Target, a PIN domain-containing protein from the Asgard group: MLIIIDSSMLMLPAEKKINLSYEFERLLPISFKVVVPEAVLDELKSLIKNGKPSIKQKANLAFQLSRKYQSLESKTRIEVDLEIERLAIEHEAIVATNDSELRLRLRRKGISVIAMYGKNKLELFGDLT

Starting design, a 93-residue minibinder: SSIDDEVEDIQDLRSVVKRLLRKLLKNNPKARSLVRKYKKLKRKAEDIFDRKTEISEKMESEEDKKELKKLKKKAKKIIKELKKIIKELEKLQ

Modelled complex:
């Protein structure tokens, strides 16, 4: 099972008391692999370079966290949300995101999503099949 | 927001249900019925959260506030149903 992770989810540990590895293990009873699209890595690099000080700090932590995950080749580095959707369909993957608009779009297409549901906990929206 | 407590309670109860289901023998007809009931409640909880998200992002009218109240009532009903499922699952342990 592939989990495509976006910038918002990678930045979440800097904003909340959430351990991504623990939450993914808790939510998924099967073997999984977390992958980071190249478009997401570029987005984090841009935030590190051009963001406000508080955003730079969160983006830098997110980029460091991303280093433990394998990168996933992206066809485009523009319109990151559309590229995430395309990759999720191509790889039959689930998406980990804390972006509400992206979650709603993906769910409407039948793509399962890991996102925040309450305080400091993640939840799986949809099924693993 | 106005239903955050109910969302938190639903998440906690879902965790208990999932834990109890993992312990249960798979070939029990009563367990299969409870799994189906749980899956329906899971979908309803997702719909409530999705609709709450849409309302919170727009937040433009009194109609949105009325809908949020209706979602809160639906969430409380889900909480009651999840508690009933937990009691039934505990009996099957």
């Amino acid at each position: 099972m592939l989990i495509i992770i976006d910038s918002s989810m990678l930045m979440l540990p800097a904003e909340k008391k959430i351990n991504l590895s623990y939450e993914f293990e808790r939510l998924l009873p099967i073997s999984f692999k977390v992958v980071v699209p190249e478009a997401v890595l570029d987005e984090l690099k841009s935030l590190i370079k051009n963001g406000k000080p508080s955003i730079k700090q969160k983006a830098n932590l997110a980029f460091q966290l991303s280093r433990k995950y394998q990168s996933l080749e992206s066809k485009t580095r523009i319109e990151v949300d559309l590229e995430i959707e395309r990759l999720a369909i191509e790889h039959e993957a689930i998406v980990a995101t804390n972006d509400s608009e992206l979650r709603l779009r993906l769910r409407r297409k039948g793509i399962s999503v890991i996102a925040m549901y309450g305080k400091n906990k993640l939840e799986l929206f949809g099924d693993l099949t | 927001s106005s239903i955050d407590d109910e969302v938190e309670d639903i998440q906690d109860l879902r965790s208990v249900v999932k834990r109890l289901l993992r312990k249960l023998l798979k070939n029990n007809p009563k367990a299969r019925s409870l799994v189906r009931k749980y899956k329906k409640l899971k979908r309803k909880a997702e719909d409530i959260f999705d609709r709450k998200t849409e309302i919170s992002e727009k937040m433009e009218s009194e109609e949105d506030k009325k809908e949020l109240k209706k979602l809160k009532k639906k969430a409380k009903k889900i909480i009651k149903e999840l508690k009933k499922i937990i009691k039934e699952l505990e009996k099957l342990q």

The site centred on the target's aromatic residues Y117 and F125 and the exposed backbone around them. Its rim was mostly basic, with R103, R107 and R108 on one helix, R26 on another, and K119 and K121 in a loop, while E123 and D127 supplied negative charge. The binder laid helix 1 along the target's Y117 to E123 stretch, and helix 2 across F125 and the arginine-rich helix. All structures and binding effects described here were computed rather than measured.

The first design carried E57M, in binder helix 2, where the glutamate had only grazed the target's S100 and E101. With this edit, the binder was expected to bind more tightly. The methionine settled against E101. It probably helped by replacing a negative charge near an acidic target residue with a flexible, neutral chain that could lie along that residue's carbons. E57M was kept in the baseline, the best design so far, on which each new design was built.

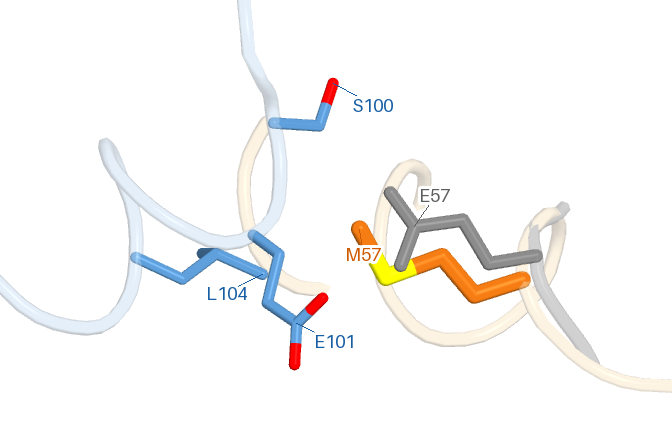
E57M, with the old side chain in gray, the new one in orange, and target residues S100, E101 and L104 in blue. Only one of the repeated predictions is pictured each time, with dashes for its possible hydrogen bonds; the description keeps to bonds found in a majority of the models.

The binder was next changed by A45I, enlarging a helix 2 alanine that just brushed the target's Y117. What followed was weaker predicted binding, and the edit was dropped. The isoleucine found no lasting contact with the target. On helix 1, Q11 shifted from the target's Y117 and G118 toward E123, and E8 traded its backbone hydrogen bond to target K119 for a salt bridge. The bulky, branched side chain may have disturbed how the neighbouring helix sat.

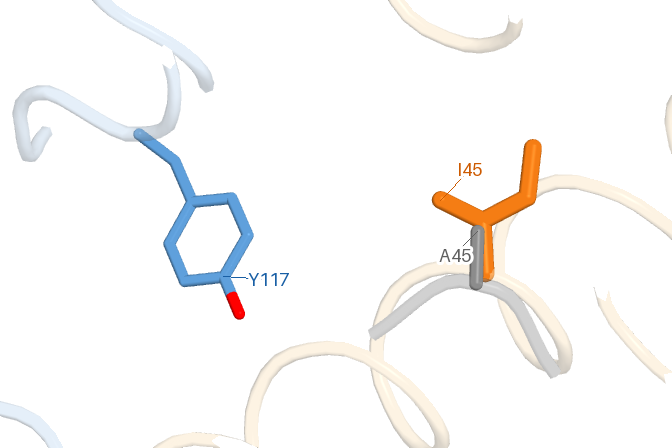
A45I beside target residue Y117.

E8R reversed the charge of a helix 1 glutamate that rested on the target's K119 and hydrogen-bonded to its backbone. Grafting it onto the baseline left the modelled grip about the same, so E8 stayed. The arginine made no stable contact with the target, which suggested that the glutamate's contacts added little net benefit.

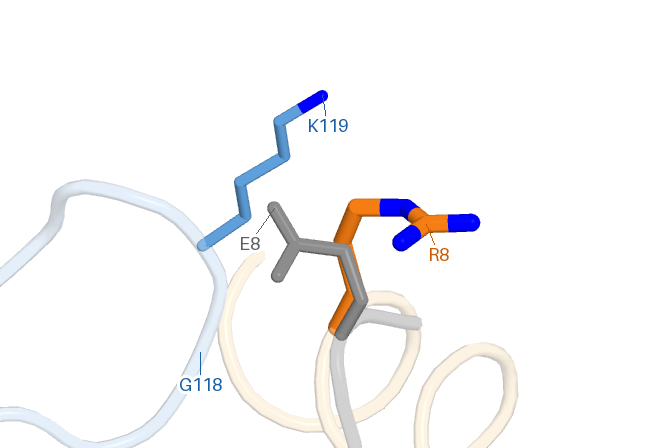
E8R with target residues G118 and K119.

R22K and E54D came together. The binder's R22, in helix 1, had hydrogen-bonded to the backbone of target R26, and E54, in helix 2, had formed a salt bridge with target R108. With both edits, the binder was expected to bind less tightly, and neither was kept. K22 had no steady partner, D54 only skimmed the target's L104 and R108, and binder Q11 lost its bond to the G118 backbone. Both swaps preserved charge but shortened the side chain, so lost reach was a plausible cause, though their effects could not be separated.

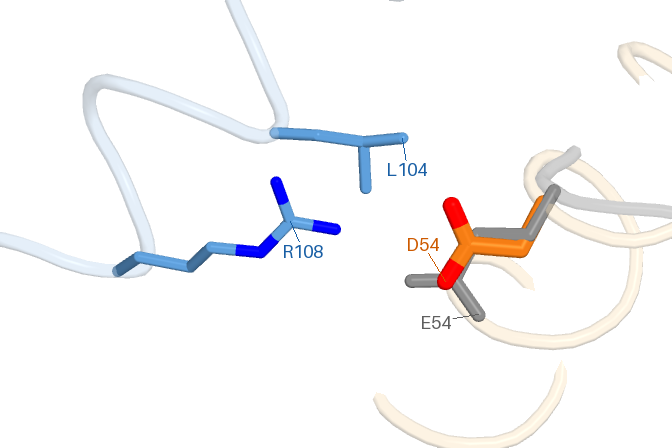
E54D with target residues L104 and R108.

The next change was D50E, lengthening a helix 2 aspartate that paired with the target's R103 and leaned on L104. The predicted result was a severe impairment, and D50 was retained. The binder could no longer be placed on the target with confidence, so there were no new contacts to read. One inference was that this position had too little room for an extra methylene, even with the charge unchanged.

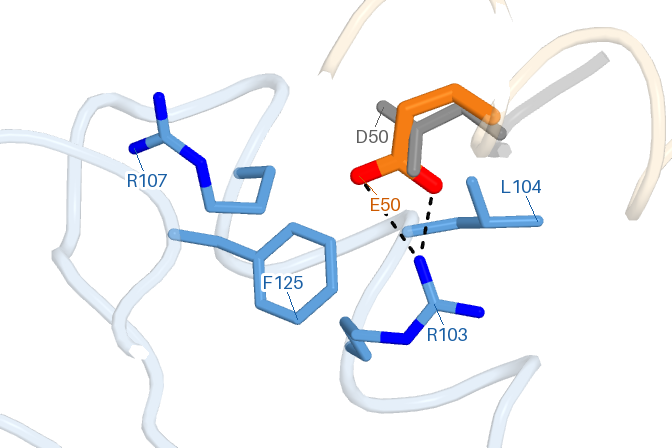
D50E among target residues R103, L104, R107 and F125.

S2N altered a loop residue near the binder's N terminus that had no regular contact with the target. Adding it to the baseline made no real difference to the predicted grip, and it was not carried forward. The asparagine did not engage the target either, as one would expect of a mild polar swap away from the interface.

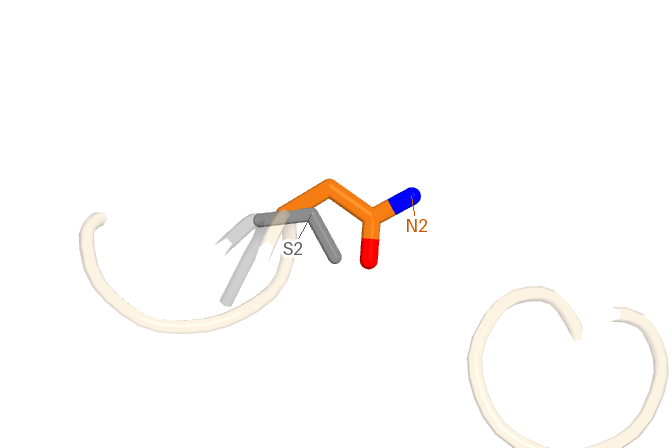
S2N, with no target residue close enough to be drawn.

K42R replaced a helix 2 lysine that hydrogen-bonded to the backbone of target G126 and formed a salt bridge with D127. With arginine there, the binder was expected to hold less tightly, so the lysine stayed. R42 kept the salt bridge but lost the backbone bond, and binder Q11 again let go of target G118. Lysine's compact ammonium group may have fitted against the backbone better than a broad, flat guanidinium.

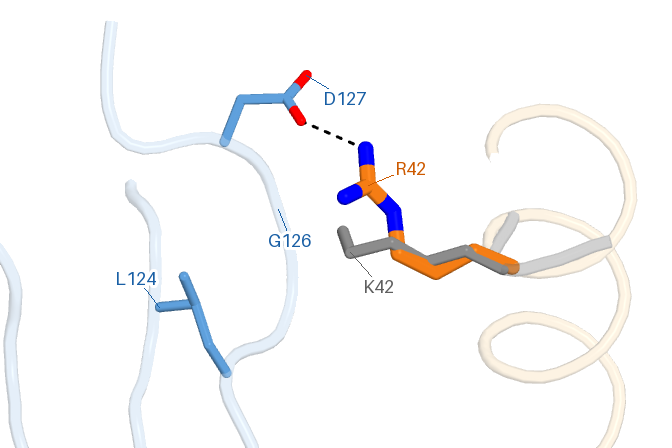
K42R with target residues L124, G126 and D127.

The binder was then changed by E54Y, putting an aromatic ring in place of the glutamate paired with target R108. Predicted binding suffered, and the edit was discarded. The tyrosine made no persistent contact, and binder E8 no longer rested on target K119. Together with the earlier aspartate design, this suggested that position 54 needed both a negative charge and enough length to bring it to R108.

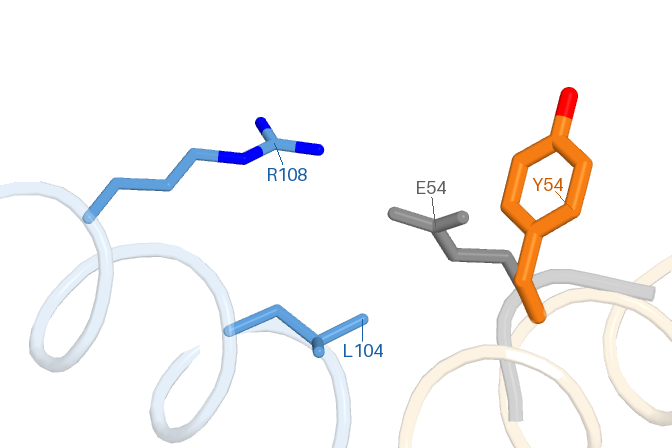
E54Y with target residues L104 and R108.

V7L enlarged a helix 1 valine that sat against the target's Y117. Grafting it onto the baseline left the computed grip essentially unchanged, and V7 remained. Leucine covered Y117 too, so either aliphatic side chain seemed adequate. Elsewhere, binder K18 was no longer close to the like charge of target R26, and the bond from binder Q11 to target G118 disappeared. Losing that bond therefore did not always mean a poorer design.

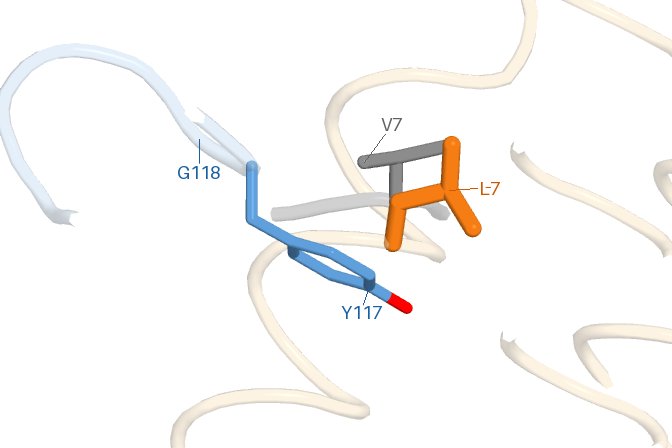
V7L with target residues Y117 and G118.

I10V trimmed a carbon from another helix 1 residue lying against target Y117. With the smaller side chain, the binder was expected to bind less tightly, and I10 was kept. The valine scarcely reached the ring. The likely cost was looser hydrophobic packing around Y117, since such contacts fade quickly with distance.

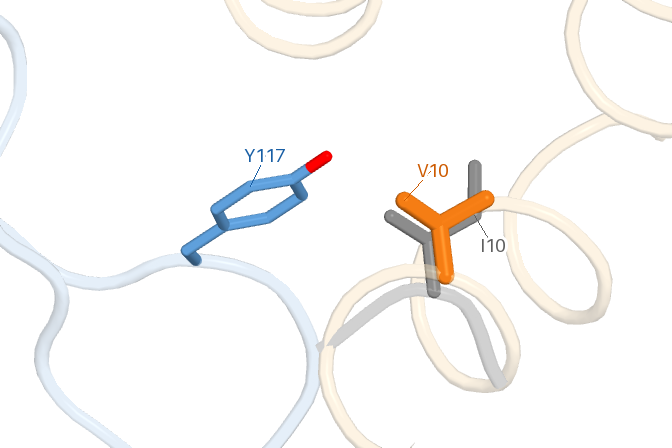
I10V beside target residue Y117.

The next design combined E8D and F49H. Binder E8 had contacted target K119, while F49, in helix 2, had nestled among the target's R103, Y117 and F125. What followed was a large drop in predicted binding, and both edits were left behind. D8 kept the K119 contacts and added a salt bridge. H49 still touched both aromatics and hydrogen-bonded to R103, while binder Q11 lost its G118 bond. Those contacts did not explain so large a loss. A smaller, more polar ring may have suited the hydrophobic patch poorly, but F49H was not tested alone.

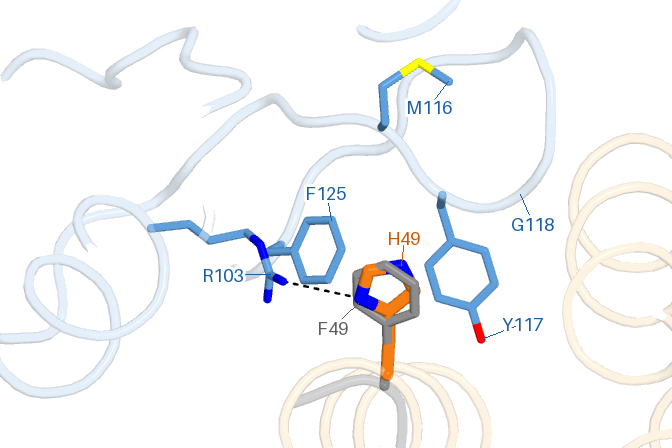
F49H among target residues R103, M116, Y117, G118 and F125.

F49Y added a hydroxyl to that same phenylalanine between the target's R103, Y117 and F125. Putting it on the baseline left the predicted grip about where it was, so F49 stayed. The tyrosine preserved the packing, extended it to target M116 and hydrogen-bonded to the M116 backbone, while binder Q11 lost its bond to G118. The new bond may merely have repaid the cost of taking a hydroxyl out of water.

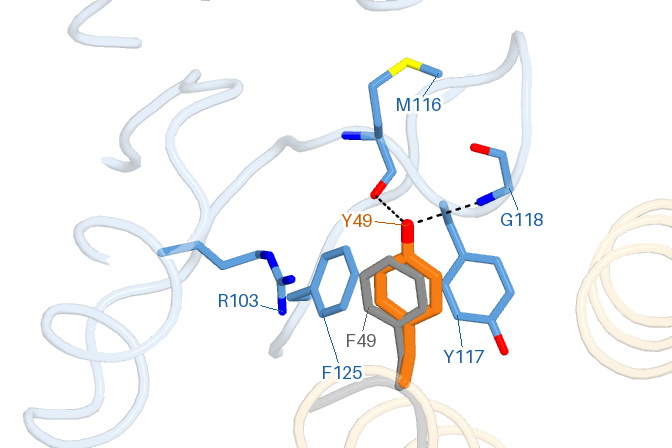
F49Y among target residues R103, M116, Y117, G118 and F125.

Q11E was paired with F49L. In helix 1, Q11 had lain against the target's Y117 and K121 and hydrogen-bonded to the G118 and L122 backbone, while F49 had covered the aromatic patch. With these edits, the binder was expected to bind far less tightly, and the baseline stood. No reliable bound arrangement emerged. A glutamate cannot donate hydrogen bonds as glutamine's amide does, and leucine lacks a flat aromatic face, so either edit or both could have been responsible.

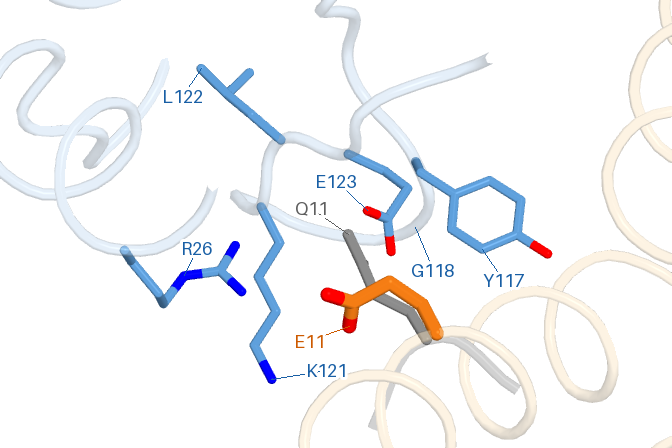
Q11E with target residues R26, Y117, G118, K121, L122 and E123.

The binder was next changed by S15D, at a helix 1 serine in only glancing contact with target R26. Predicted binding was enhanced, and S15D joined E57M in the baseline. The aspartate formed salt bridges with the target's R26 and K121. It also came near the acidic E123, but attraction to the basic pair apparently outweighed that repulsion.

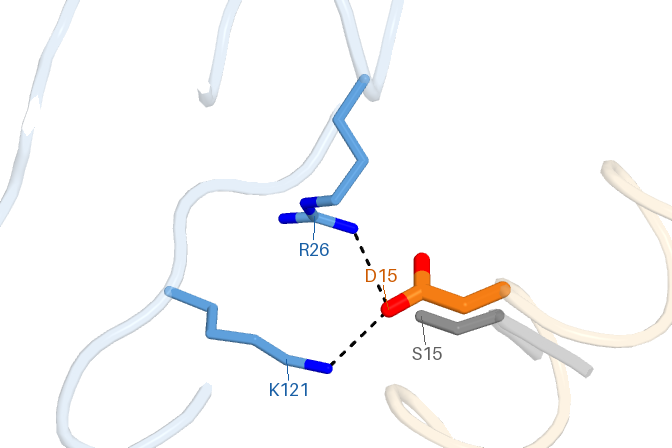
S15D with target residues R26 and K121.

K18R and E46D came as a pair. In helix 1, K18 had formed a salt bridge with target E123 while sitting near the like charge of R26. In helix 2, E46 had paired with target R107, rested on F125 and hydrogen-bonded to the G126 backbone. Grafting both onto the baseline greatly improved its predicted grip, and both were carried forward.

R18 kept the lysine's neighbours and also lay against target L27, while D46 held F125 and G126 but gave up R107. Binder R22 gained a bond to the backbone of target E25, and binder K42 gained one to that of L124. Binder R43 took over the D127 salt bridge from K42, and D15 was no longer close to target E123. The helices seemed to have settled more favourably against the target's backbone, although neither edit could be credited alone.

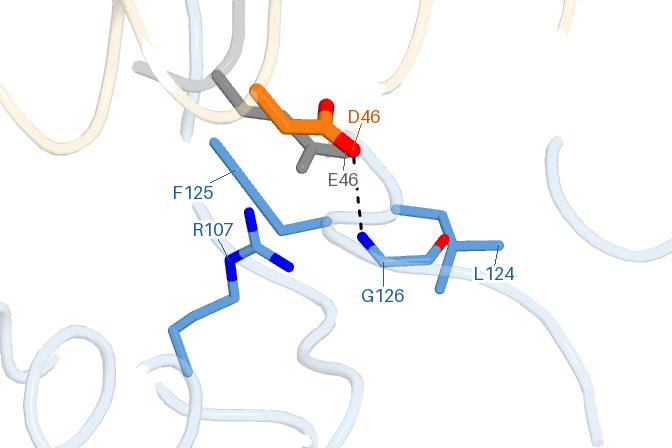
E46D with target residues R107, L124, F125 and G126.

D15E and D46E lengthened two binder aspartates, the first bridging the target's R26 and K121, the second contacting F125 and G126. With these edits, the binder was expected to bind less tightly, so both aspartates stayed. E15 held R26 but lost K121. E46 regained R107 and binder K42 regained D127, but the recently acquired contacts with the target's L27, E25 and L124 vanished. Shorter acids may have allowed a closer fit that was worth more than the restored salt bridges, though the edits were again not separated.

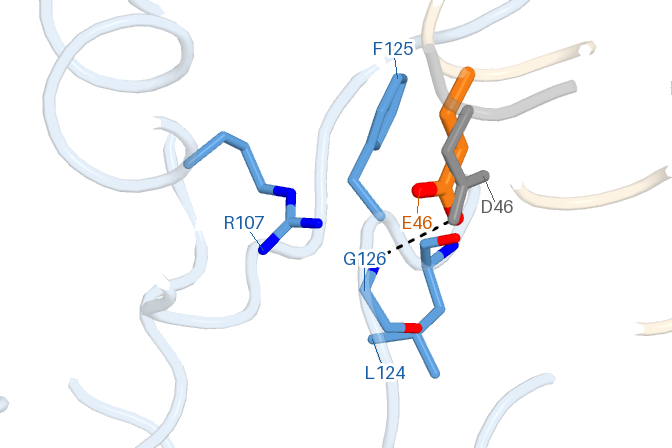
D46E with target residues R107, L124, F125 and G126.

The binder was then changed by V7I and F49W. Both old residues had touched target Y117, and F49 had also lain against R103 and F125. The predicted consequence was impaired binding, and neither edit was adopted. I7 still met Y117. W49 kept both aromatics and hydrogen-bonded to the backbone of target M116, but lost R103, and binder E8 and Q11 lost their bonds to the K119 and G118 backbone. The larger indole may have crowded that loop, although a contribution from V7I could not be excluded.

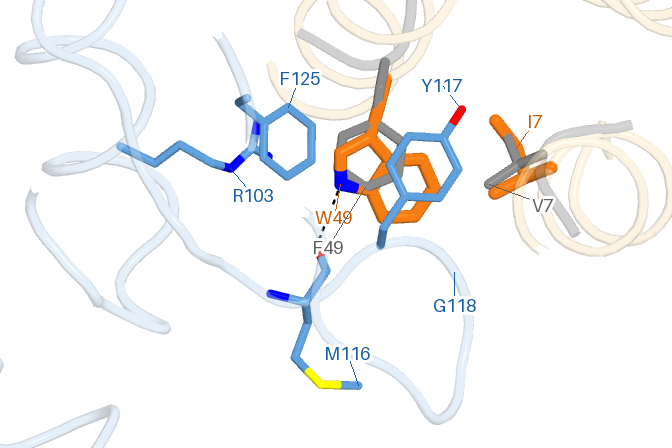
F49W and V7I with target residues R103, M116, Y117, G118 and F125.

The best design overall carried S15D, K18R, E46D and E57M. It was predicted to bind far better than the start, with a confidently modelled interface.

Its sequence: SSIDDEVEDIQDLRDVVRRLLRKLLKNNPKARSLVRKYKKLKRKADDIFDRKTEISMKMESEEDKKELKKLKKKAKKIIKELKKIIKELEKLQ

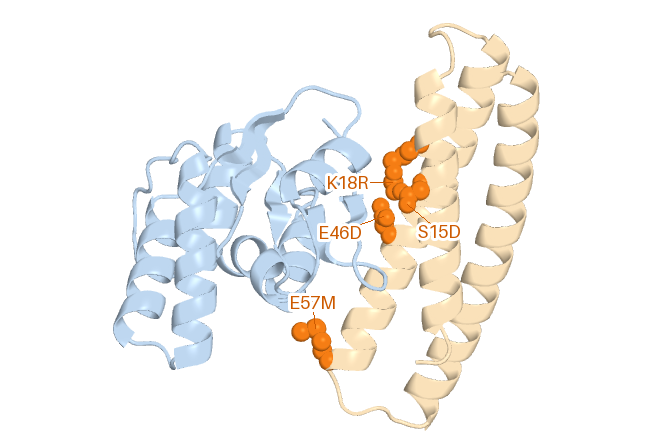
The whole final complex, with the target in pale blue, the binder in pale orange, and the side chains that differ from the start as orange spheres.

For this target, the predictions favoured a hydrophobic centre over Y117 and F125. That meant phenylalanine or tyrosine at binder position 49, valine or leucine at 7, and isoleucine rather than valine at 10, with a small alanine at 45. Around that centre, the best model used the binder's Q11, R14, R22, K42 and D46 to hydrogen-bond to the target's backbone, and lysine was preferred to arginine at 42.

At the rim, the predictions favoured acids of the appropriate length facing the target's basic residues: aspartate at binder position 15 for R26 and K121, aspartate at 50 for R103 and R107, and glutamate at 54 for R108. They also favoured arginine at 18, facing target E123 and L27, in combination with aspartate at 46, and a neutral methionine at 57 beside target E101. Binder positions 2 and 8 tolerated the single edits tried there.

The changes to avoid, by these predictions, were above all D50E and the combinations E8D with F49H and Q11E with F49L. Extra bulk at 45, loss of the acid at 54 and V7I with F49W were also disfavoured. Preserving charge was not enough to preserve predicted binding, because side-chain length and shape appeared to decide which partners were within reach.